# Mutating an antibody against a Rhizobium cremeum DUF3572 protein

The target was the DUF3572 domain-containing protein from Rhizobium cremeum, possibly a single domain of it.

Target sequence: MKNSNIGVPAEETAVSVLTWLAGEPDMFGRFLALSGTRPDQLRQSIKDPAFLAGMLDFLMAHEPTLLAFCEATGTAPEDVVRASQHYTGPTLGSGEY

Starting antibody Fv, numbered sequentially along each chain: VH: EVQLVQSGAEVKKPGESLKISCKGSGYSSTIRPIGWVRQMPGKGLEWMGIIDLNNSQIRYSPSFQGQVTISADKSISTAYLQWSSLKASDTAMYYCARLEELLFAFDFWGQGTLVTVSS VL: DIVMTQSPDSLAVSLGERATINCKSSQSVLHSNLQLDLLAWYQQKPGQPPKLLIYWADDRASGVPDRFSGSGSGTDFTLTISSLQAEDVAVYYCQQGLGYPPTFGQGTKVEIK

The predicted pose of the binder on its target:
Amino acid sequence: MKNSNIGVPAEETAVSVLTWLAGEPDMFGRFLALSGTRPDQLRQSIKDPAFLAGMLDFLMAHEPTLLAFCEATGTAPEDVVRASQHYTGPTLGSGEY
Amino acid sequence: EVQLVQSGAEVKKPGESLKISCKGSGYSSTIRPIGWVRQMPGKGLEWMGIIDLNNSQIRYSPSFQGQVTISADKSISTAYLQWSSLKASDTAMYYCARLEELLFAFDFWGQGTLVTVSS
Amino acid sequence: DIVMTQSPDSLAVSLGERATINCKSSQSVLHSNLQLDLLAWYQQKPGQPPKLLIYWADDRASGVPDRFSGSGSGTDFTLTISSLQAEDVAVYYCQQGLGYPPTFGQGTKVEIK
């Protein structure tokens, strides 16, 4: 099958990243520190699109980490990019994210 | 709409093989792990194992390791549960269920496949 | 294996009254990184597959009436049906999702008194 343009919904990709990252003690801690998220805020934060956007940016900022995630989960890197674009929201006429 | 449809009831004799199926529809069911749960007559729920359709990784409950084979055909969004040689003690209802990974819980369940093994 | 123990095994409650089901795990089901108790509740009506009611100990799944509530943390959890309805006659199961393998309680049958 050569055409899979529809792809995985961004929300499902974001959940996959979150559950993978939460299994990485040191890396998850670094992400929380960078995002300013305290552990007691997580229940609310994991439902927040802004938190998920920051998580995807964190993953994409370091190519070896992104590749490790993709290998571990069977996720295509373009699905992660598409999820990141979804959470930054479309801005009409803008090339910025 | 997410839907899991299982193959029909089976009546088998000890020693026969069997492969039952669980077909998912709806986008989410094709990329989420599918688990198998046994319910013996009048008894509770027992997790048997799970397959991740994205990477084809399979994990078995220790109680079911070597007793059944879990597999999938991703191209038709179908998971399978298979026995090479059925025993009378395999008589049970078998459910497939989708794991919602963030919830760590099974949010959609198939209708069940009743397997009866008797001489 | 994390052992999940429910009490009582069966419960008879008058229509409109409160039903309370307890679930105890042999060890904590708190996911330390996510800070979530990975405890779910299921309803299984006669002749039907299980249906998810509650996840993360106290969040209701979509479409679940608000008379169903979950509470507890760590090892001790409770499902409460605040005003029992006829359609709530079922067996209820708790399930932990932290440990491998995931495990279910033995079930609690709820009946009309």

All structures and binding outcomes here were predicted by computation rather than measured.

## Trial 1

Heavy-chain S29T was paired with light-chain D59E. S29 had no stable target contact, while D59, in CDR-L2, formed salt bridges with target R43 and K47. Predicted binding was improved, and this variant became the working design. T29 grazed target P9, and the longer E59 kept only the R43 bridge, so the contacts did not readily explain the gain.

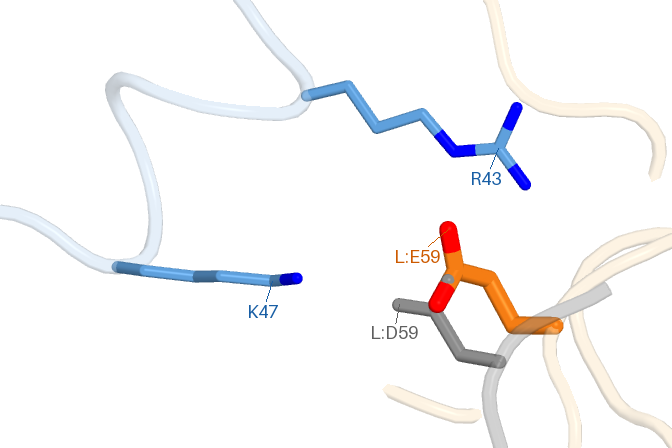
Light-chain D59E beside target R43 and K47, with the old side chain gray, the new one orange and target residues blue. Dashes in these pictures mark polar contacts in a single prediction; the text counts only contacts that most of the models share.

## Trial 2

Heavy-chain S28G and L99Y replaced a serine that brushed target K2 and a leucine with no lasting contact. Predicted binding was essentially unchanged, and neither mutation was kept. Neither new residue engaged the target, and the serine side chain appeared dispensable.

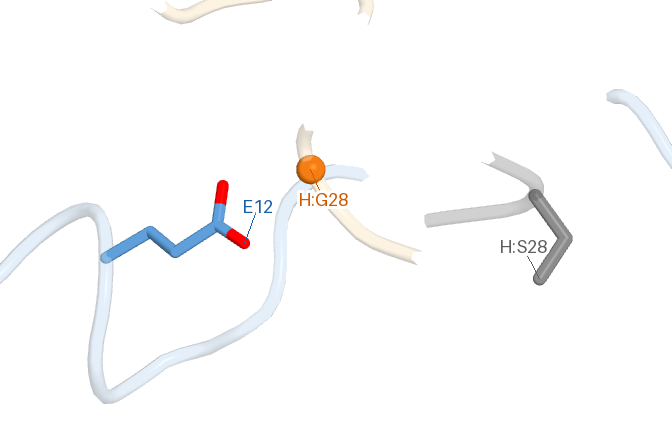
Heavy-chain S28G near target E12, with the old binder overlaid on the new pose.

## Trial 3

Heavy-chain S28A and T29G trimmed CDR-H1 residues that lightly touched target K2 and P9, respectively. The pair was predicted to be tolerated but was not adopted. A28 rested against P9 while G29 lost contact, so one small interaction may have replaced another.

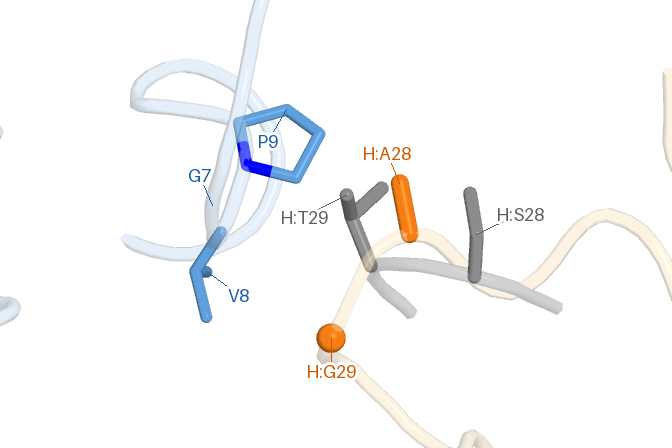
Heavy-chain S28A and T29G near target G7, V8 and P9, with the old binder overlaid on the new pose.

## Trial 4

Heavy-chain L99Y returned alongside light-chain S32E and P102Y, all at positions without persistent target contact. The variant scored above the working design and replaced it. The new residues made no stable contact either, but light-chain L34 gained packing against target F28. An indirect effect on loop shape was plausible, though no single mutation could be credited.

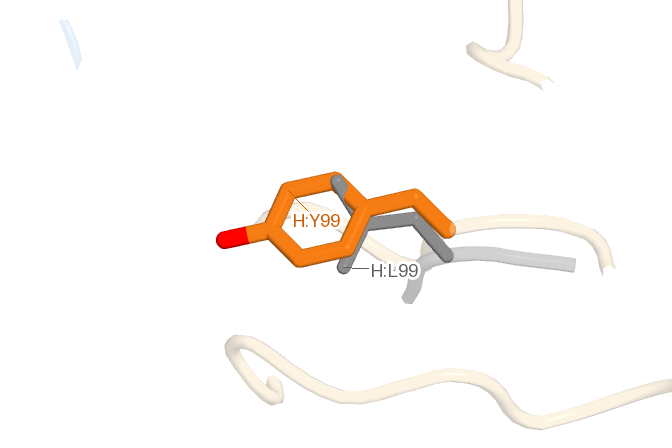
Heavy-chain L99Y, with no target residue close enough to be drawn.

## Trial 5

Heavy-chain Y27M and S28N were combined with light-chain N33Y. In the working design, Y27 lay against target P9 and E12, and S28 hydrogen-bonded to E12. N33 hydrogen-bonded to the backbone of target A22 and packed against A22 and F28.

The set was predicted to be severely damaging and was discarded. The complex could not be modelled reliably, but a bulky tyrosine may have fitted poorly where asparagine had reached the target backbone.

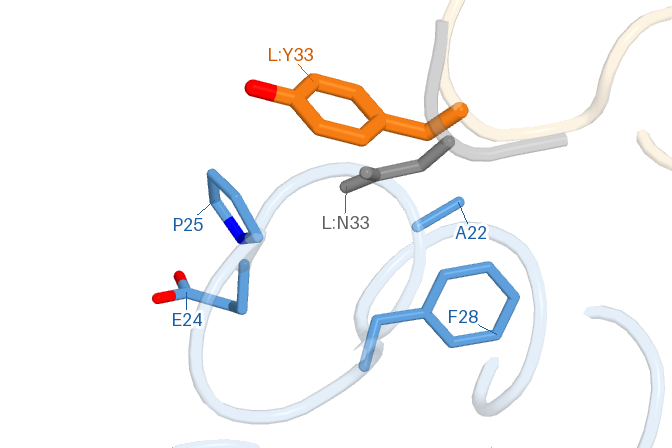
Light-chain N33Y beside target A22, E24, P25 and F28.

## Trial 6

The heavy chain received D52Y, E101Q and L102M. D52 had no stable contact, E101 skimmed target V15, S16 and T19, and L102 packed against V15. Predicted binding was greatly reduced, so the working design stood. No dependable pose emerged. Neutralizing the glutamate or reshaping the leucine might have disturbed the fit of CDR-H3, although the added tyrosine could also have been responsible.

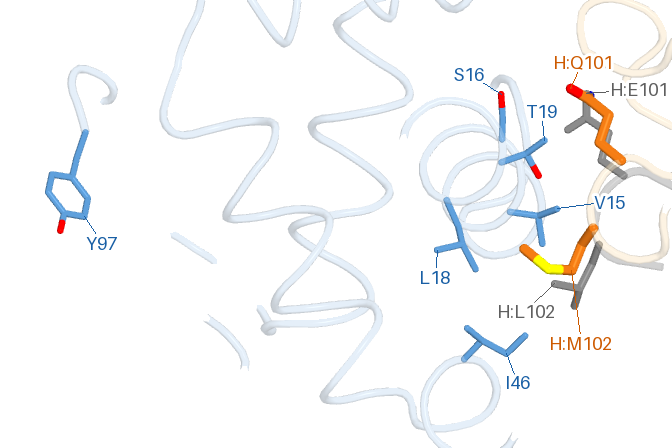
Heavy-chain L102M and E101Q near target V15, S16, L18 and T19.

## Trial 7

Heavy-chain E101Y accompanied light-chain L34F and L36V. E101 grazed target V15, S16 and T19, L34 sat against A22 and F28, and L36 leaned on R43. The variant scored far below the working design and was dropped. Its placement was uncertain. The aromatic rings may have crowded the interface, and valine may have fallen short of R43.

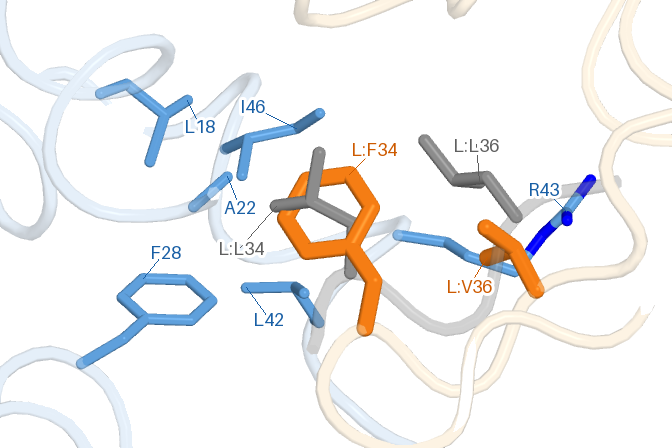
Light-chain L34F and L36V near target L18, A22, F28 and R43.

## Trial 8

Heavy-chain Y27R and P33F changed a tyrosine lying against target P9 and E12 and a proline without lasting contact. The pair was computed to be favorable and entered the working design.

Neither new residue held a target contact, but heavy-chain R32 exchanged its salt bridge with target E12 for hydrogen bonds to S16 and the T73 backbone. It also packed against T73, which heavy-chain N55 ceased to do. Replacing the neighboring rigid proline may have let the arginine reorient, though this trial did not separate the mutations.

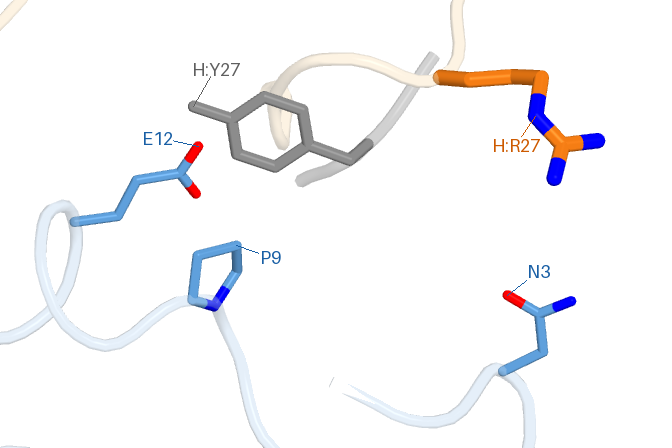
Heavy-chain Y27R near target N3, P9 and E12.

## Trial 9

Heavy-chain L102V and F104D altered CDR-H3 residues that packed against target V15 and T19, respectively. Predicted binding was sharply reduced, and both were rejected. No trustworthy pose was found. Shortening the leucine and swapping an aromatic ring for a charge probably removed nonpolar cover from the target helix.

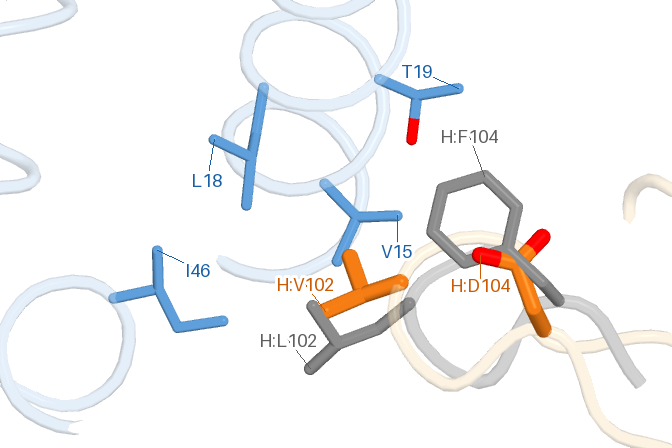
Heavy-chain L102V and F104D beside target V15, L18, T19 and I46.

## Trial 10

Heavy-chain R27Y restored the original tyrosine, together with heavy-chain S56G. Neither outgoing residue had a stable target contact. The variant scored about level with the working design, which was retained. Y27 and G56 also stayed clear of the target, suggesting that R27 was not essential to the gain in trial 8.

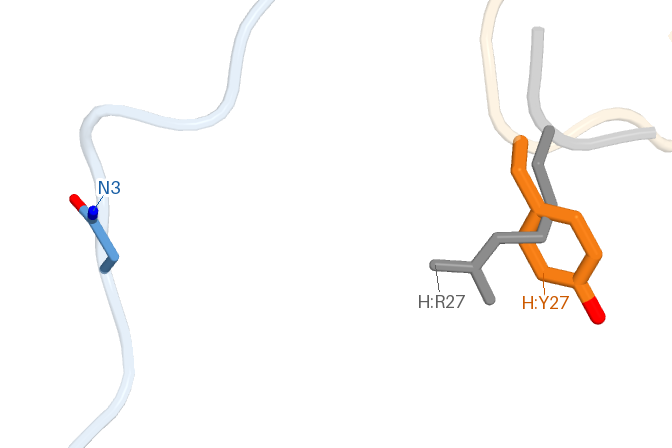
Heavy-chain R27Y near target N3.

## Trial 11

Heavy-chain T29I was joined by light-chain L34W and Q35F. T29 brushed target E12, L34 packed against L18 and A22, and Q35 grazed P39. The combination was computed to be strongly unfavorable and was set aside. Its contacts could not be assigned reliably. As in trial 7, a ring may have been too large for the space that leucine occupied.

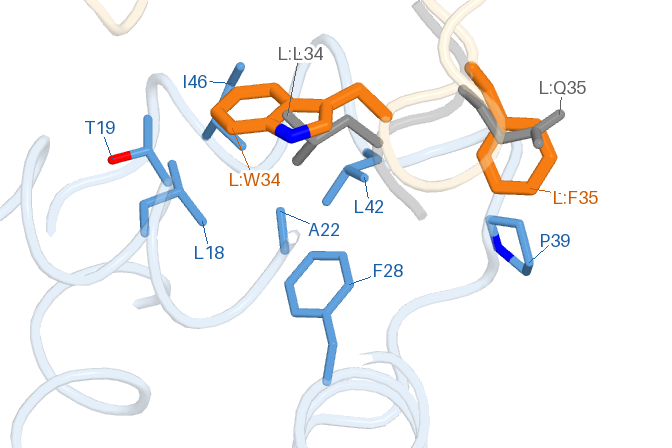
Light-chain L34W and Q35F near target L18, A22, F28 and P39.

## Trial 12

Heavy-chain F104N and light-chain L34P replaced the phenylalanine on target T19 and the leucine on L18 and A22. This variant scored far below the working design and was not kept. It had no credible pose. Asparagine offers little nonpolar surface and proline restricts the backbone, so either could have spoiled the packing.

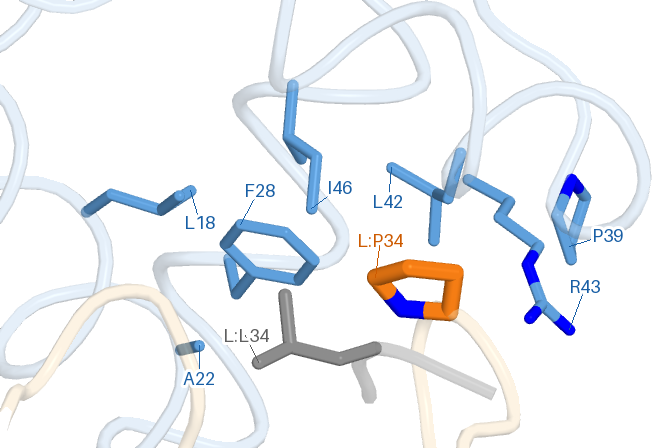
Light-chain L34P near target L18, A22 and F28, with the variant overlaid on the earlier design's pose.

## Trial 13

Heavy-chain E101R and F104V came with light-chain L36A. E101 now lay against target S16 and hydrogen-bonded to S16 and T19, while F104 contacted T19 and L36 contacted R43. The mutations were predicted to be highly damaging and were discarded. The binding geometry was unresolved, but arginine could not have accepted hydrogen bonds as glutamate could, and the smaller side chains likely gave up packing.

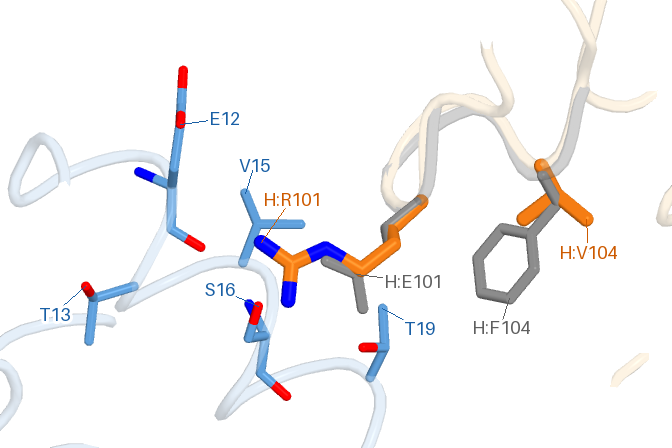
Heavy-chain E101R and F104V near target V15, S16 and T19, with the variant overlaid on the earlier design's pose.

## Trial 14

Heavy-chain E101L and light-chain N33V made polar positions nonpolar. E101 had hydrogen-bonded to target S16 and T19, and N33 to the A22 backbone. Predicted binding was reduced by a wide margin, leaving the working design in place. No reliable complex emerged. Neither new side chain could form hydrogen bonds, which may have left target polar groups without partners.

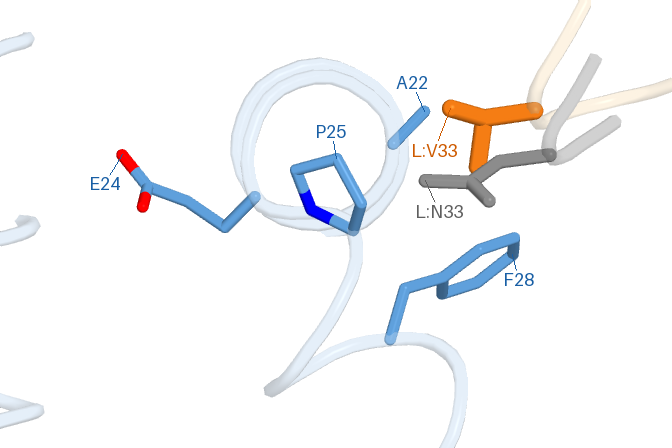
Light-chain N33V beside target A22, E24, P25 and F28.

## Trial 15

Heavy-chain R27Y was tried again, with light-chain G99E. Neither R27 nor G99 consistently touched the target. Predicted binding was about unchanged, and the pair was not carried forward. The replacements made no lasting contact either, again suggesting that heavy-chain position 27 accepted tyrosine or arginine.

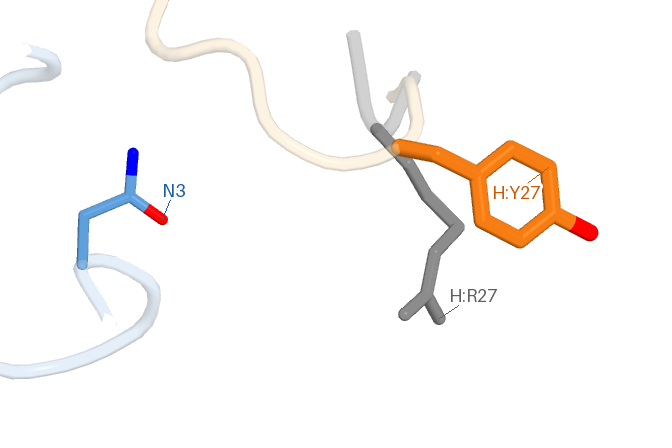
Heavy-chain R27Y beside target N3.

## Trial 16

Light-chain H31K and W56Y changed the histidine resting on target A22 and the tryptophan spanning R43, I46 and K47. The pair was computed to be very unfavorable and was rejected. With the pose uncertain, the cause could only be inferred: tyrosine may have covered too little of the helix, or flexible lysine may have replaced the histidine ring poorly.

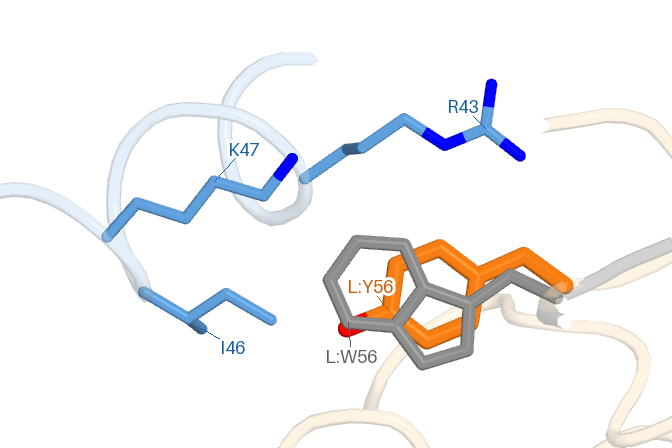
Light-chain W56Y beside target R43, I46 and K47.

## Trial 17

Heavy-chain T30M and N54T were made together. T30 lay against target E12, while N54 hydrogen-bonded to the T73 backbone and contacted G74. The variant scored below the working design and was dropped.

M30 only grazed target P9 and E12, and T54 merely brushed V8. Elsewhere in the heavy chain, R32 lost its packing against target T73, and N55 and E101 lost hydrogen bonds to A72 and S16, respectively. The mutations seemed to have loosened an interdependent polar network.

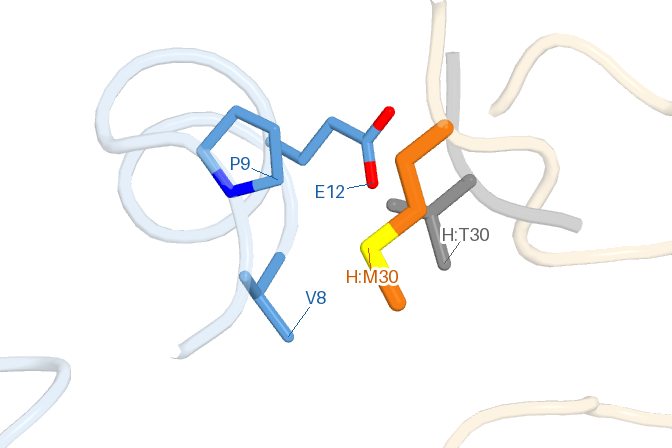
Heavy-chain T30M near target V8, P9 and E12.

## Trial 18

Light-chain N33G and Q35D altered CDR-L1. N33 hydrogen-bonded to the target A22 backbone and packed against A22 and F28, while Q35 skimmed P39. Predicted binding was greatly reduced, and neither mutation was kept.

D35 still skimmed P39, but G33 lacked the hydrogen bond and only brushed target A22, F28 and L42. Heavy-chain N54 and N55 lost their bonds to the target backbone, and heavy-chain R32 shifted its packing from target T73 to E12. Losing the asparagine was the likelier cause, although the added charge was not tested alone.

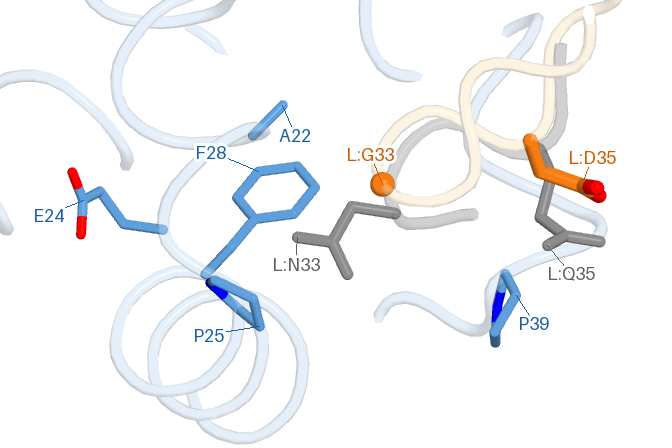
Light-chain N33G and Q35D near target A22, F28 and P39.

## The final design and what the predictions favored

The best design was the one from trial 8: VH: EVQLVQSGAEVKKPGESLKISCKGSGRSTTIRFIGWVRQMPGKGLEWMGIIDLNNSQIRYSPSFQGQVTISADKSISTAYLQWSSLKASDTAMYYCARYEELLFAFDFWGQGTLVTVSS VL: DIVMTQSPDSLAVSLGERATINCKSSQSVLHENLQLDLLAWYQQKPGQPPKLLIYWADERASGVPDRFSGSGSGTDFTLTISSLQAEDVAVYYCQQGLGYPYTFGQGTKVEIK

It carried heavy-chain Y27R, S29T, P33F and L99Y and light-chain S32E, D59E and P102Y. It scored far above the start, with a confidently predicted interface. Of the mutated residues, only light-chain E59 made a substantial target contact, so much of the gain was probably indirect.

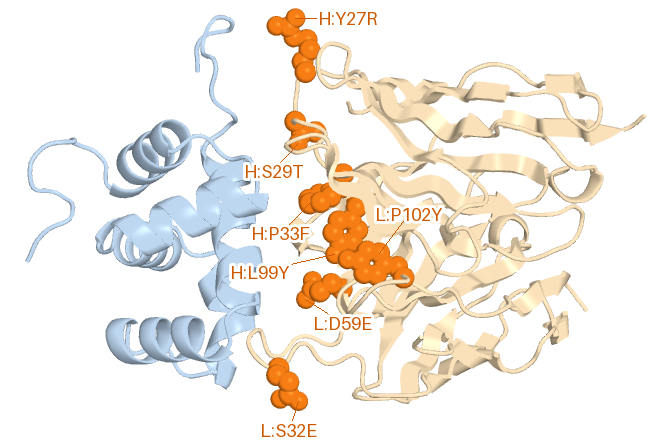
The whole final complex, with the target pale blue, the binder pale orange and side chains that differ from the start as orange spheres.

In the heavy chain, the predictions favored hydrogen-bonding side chains: R32 and E101 at target S16, E101 also at T19, and R32, N54 and N55 along the A72–T73 backbone. Small T30 sat against target E12, and nonpolar L102 and F104 covered V15 and T19.

In the light chain, they favored the H31 ring, the compact N33 amide and aliphatic L34 around target A22. Broad, aromatic W56 covered target R43, I46 and K47, with L36 also packing against R43 and acidic D58 and E59 pairing with its charge.

The predictions argued against enlarging light-chain N33 or L34, stripping the polar groups from light-chain N33 or heavy-chain E101, and shrinking the nonpolar contact residues. Because mutations always came in groups, these cautions rested on combinations. Overall, the predictions favored preserving this central interface and varying the loop positions around it.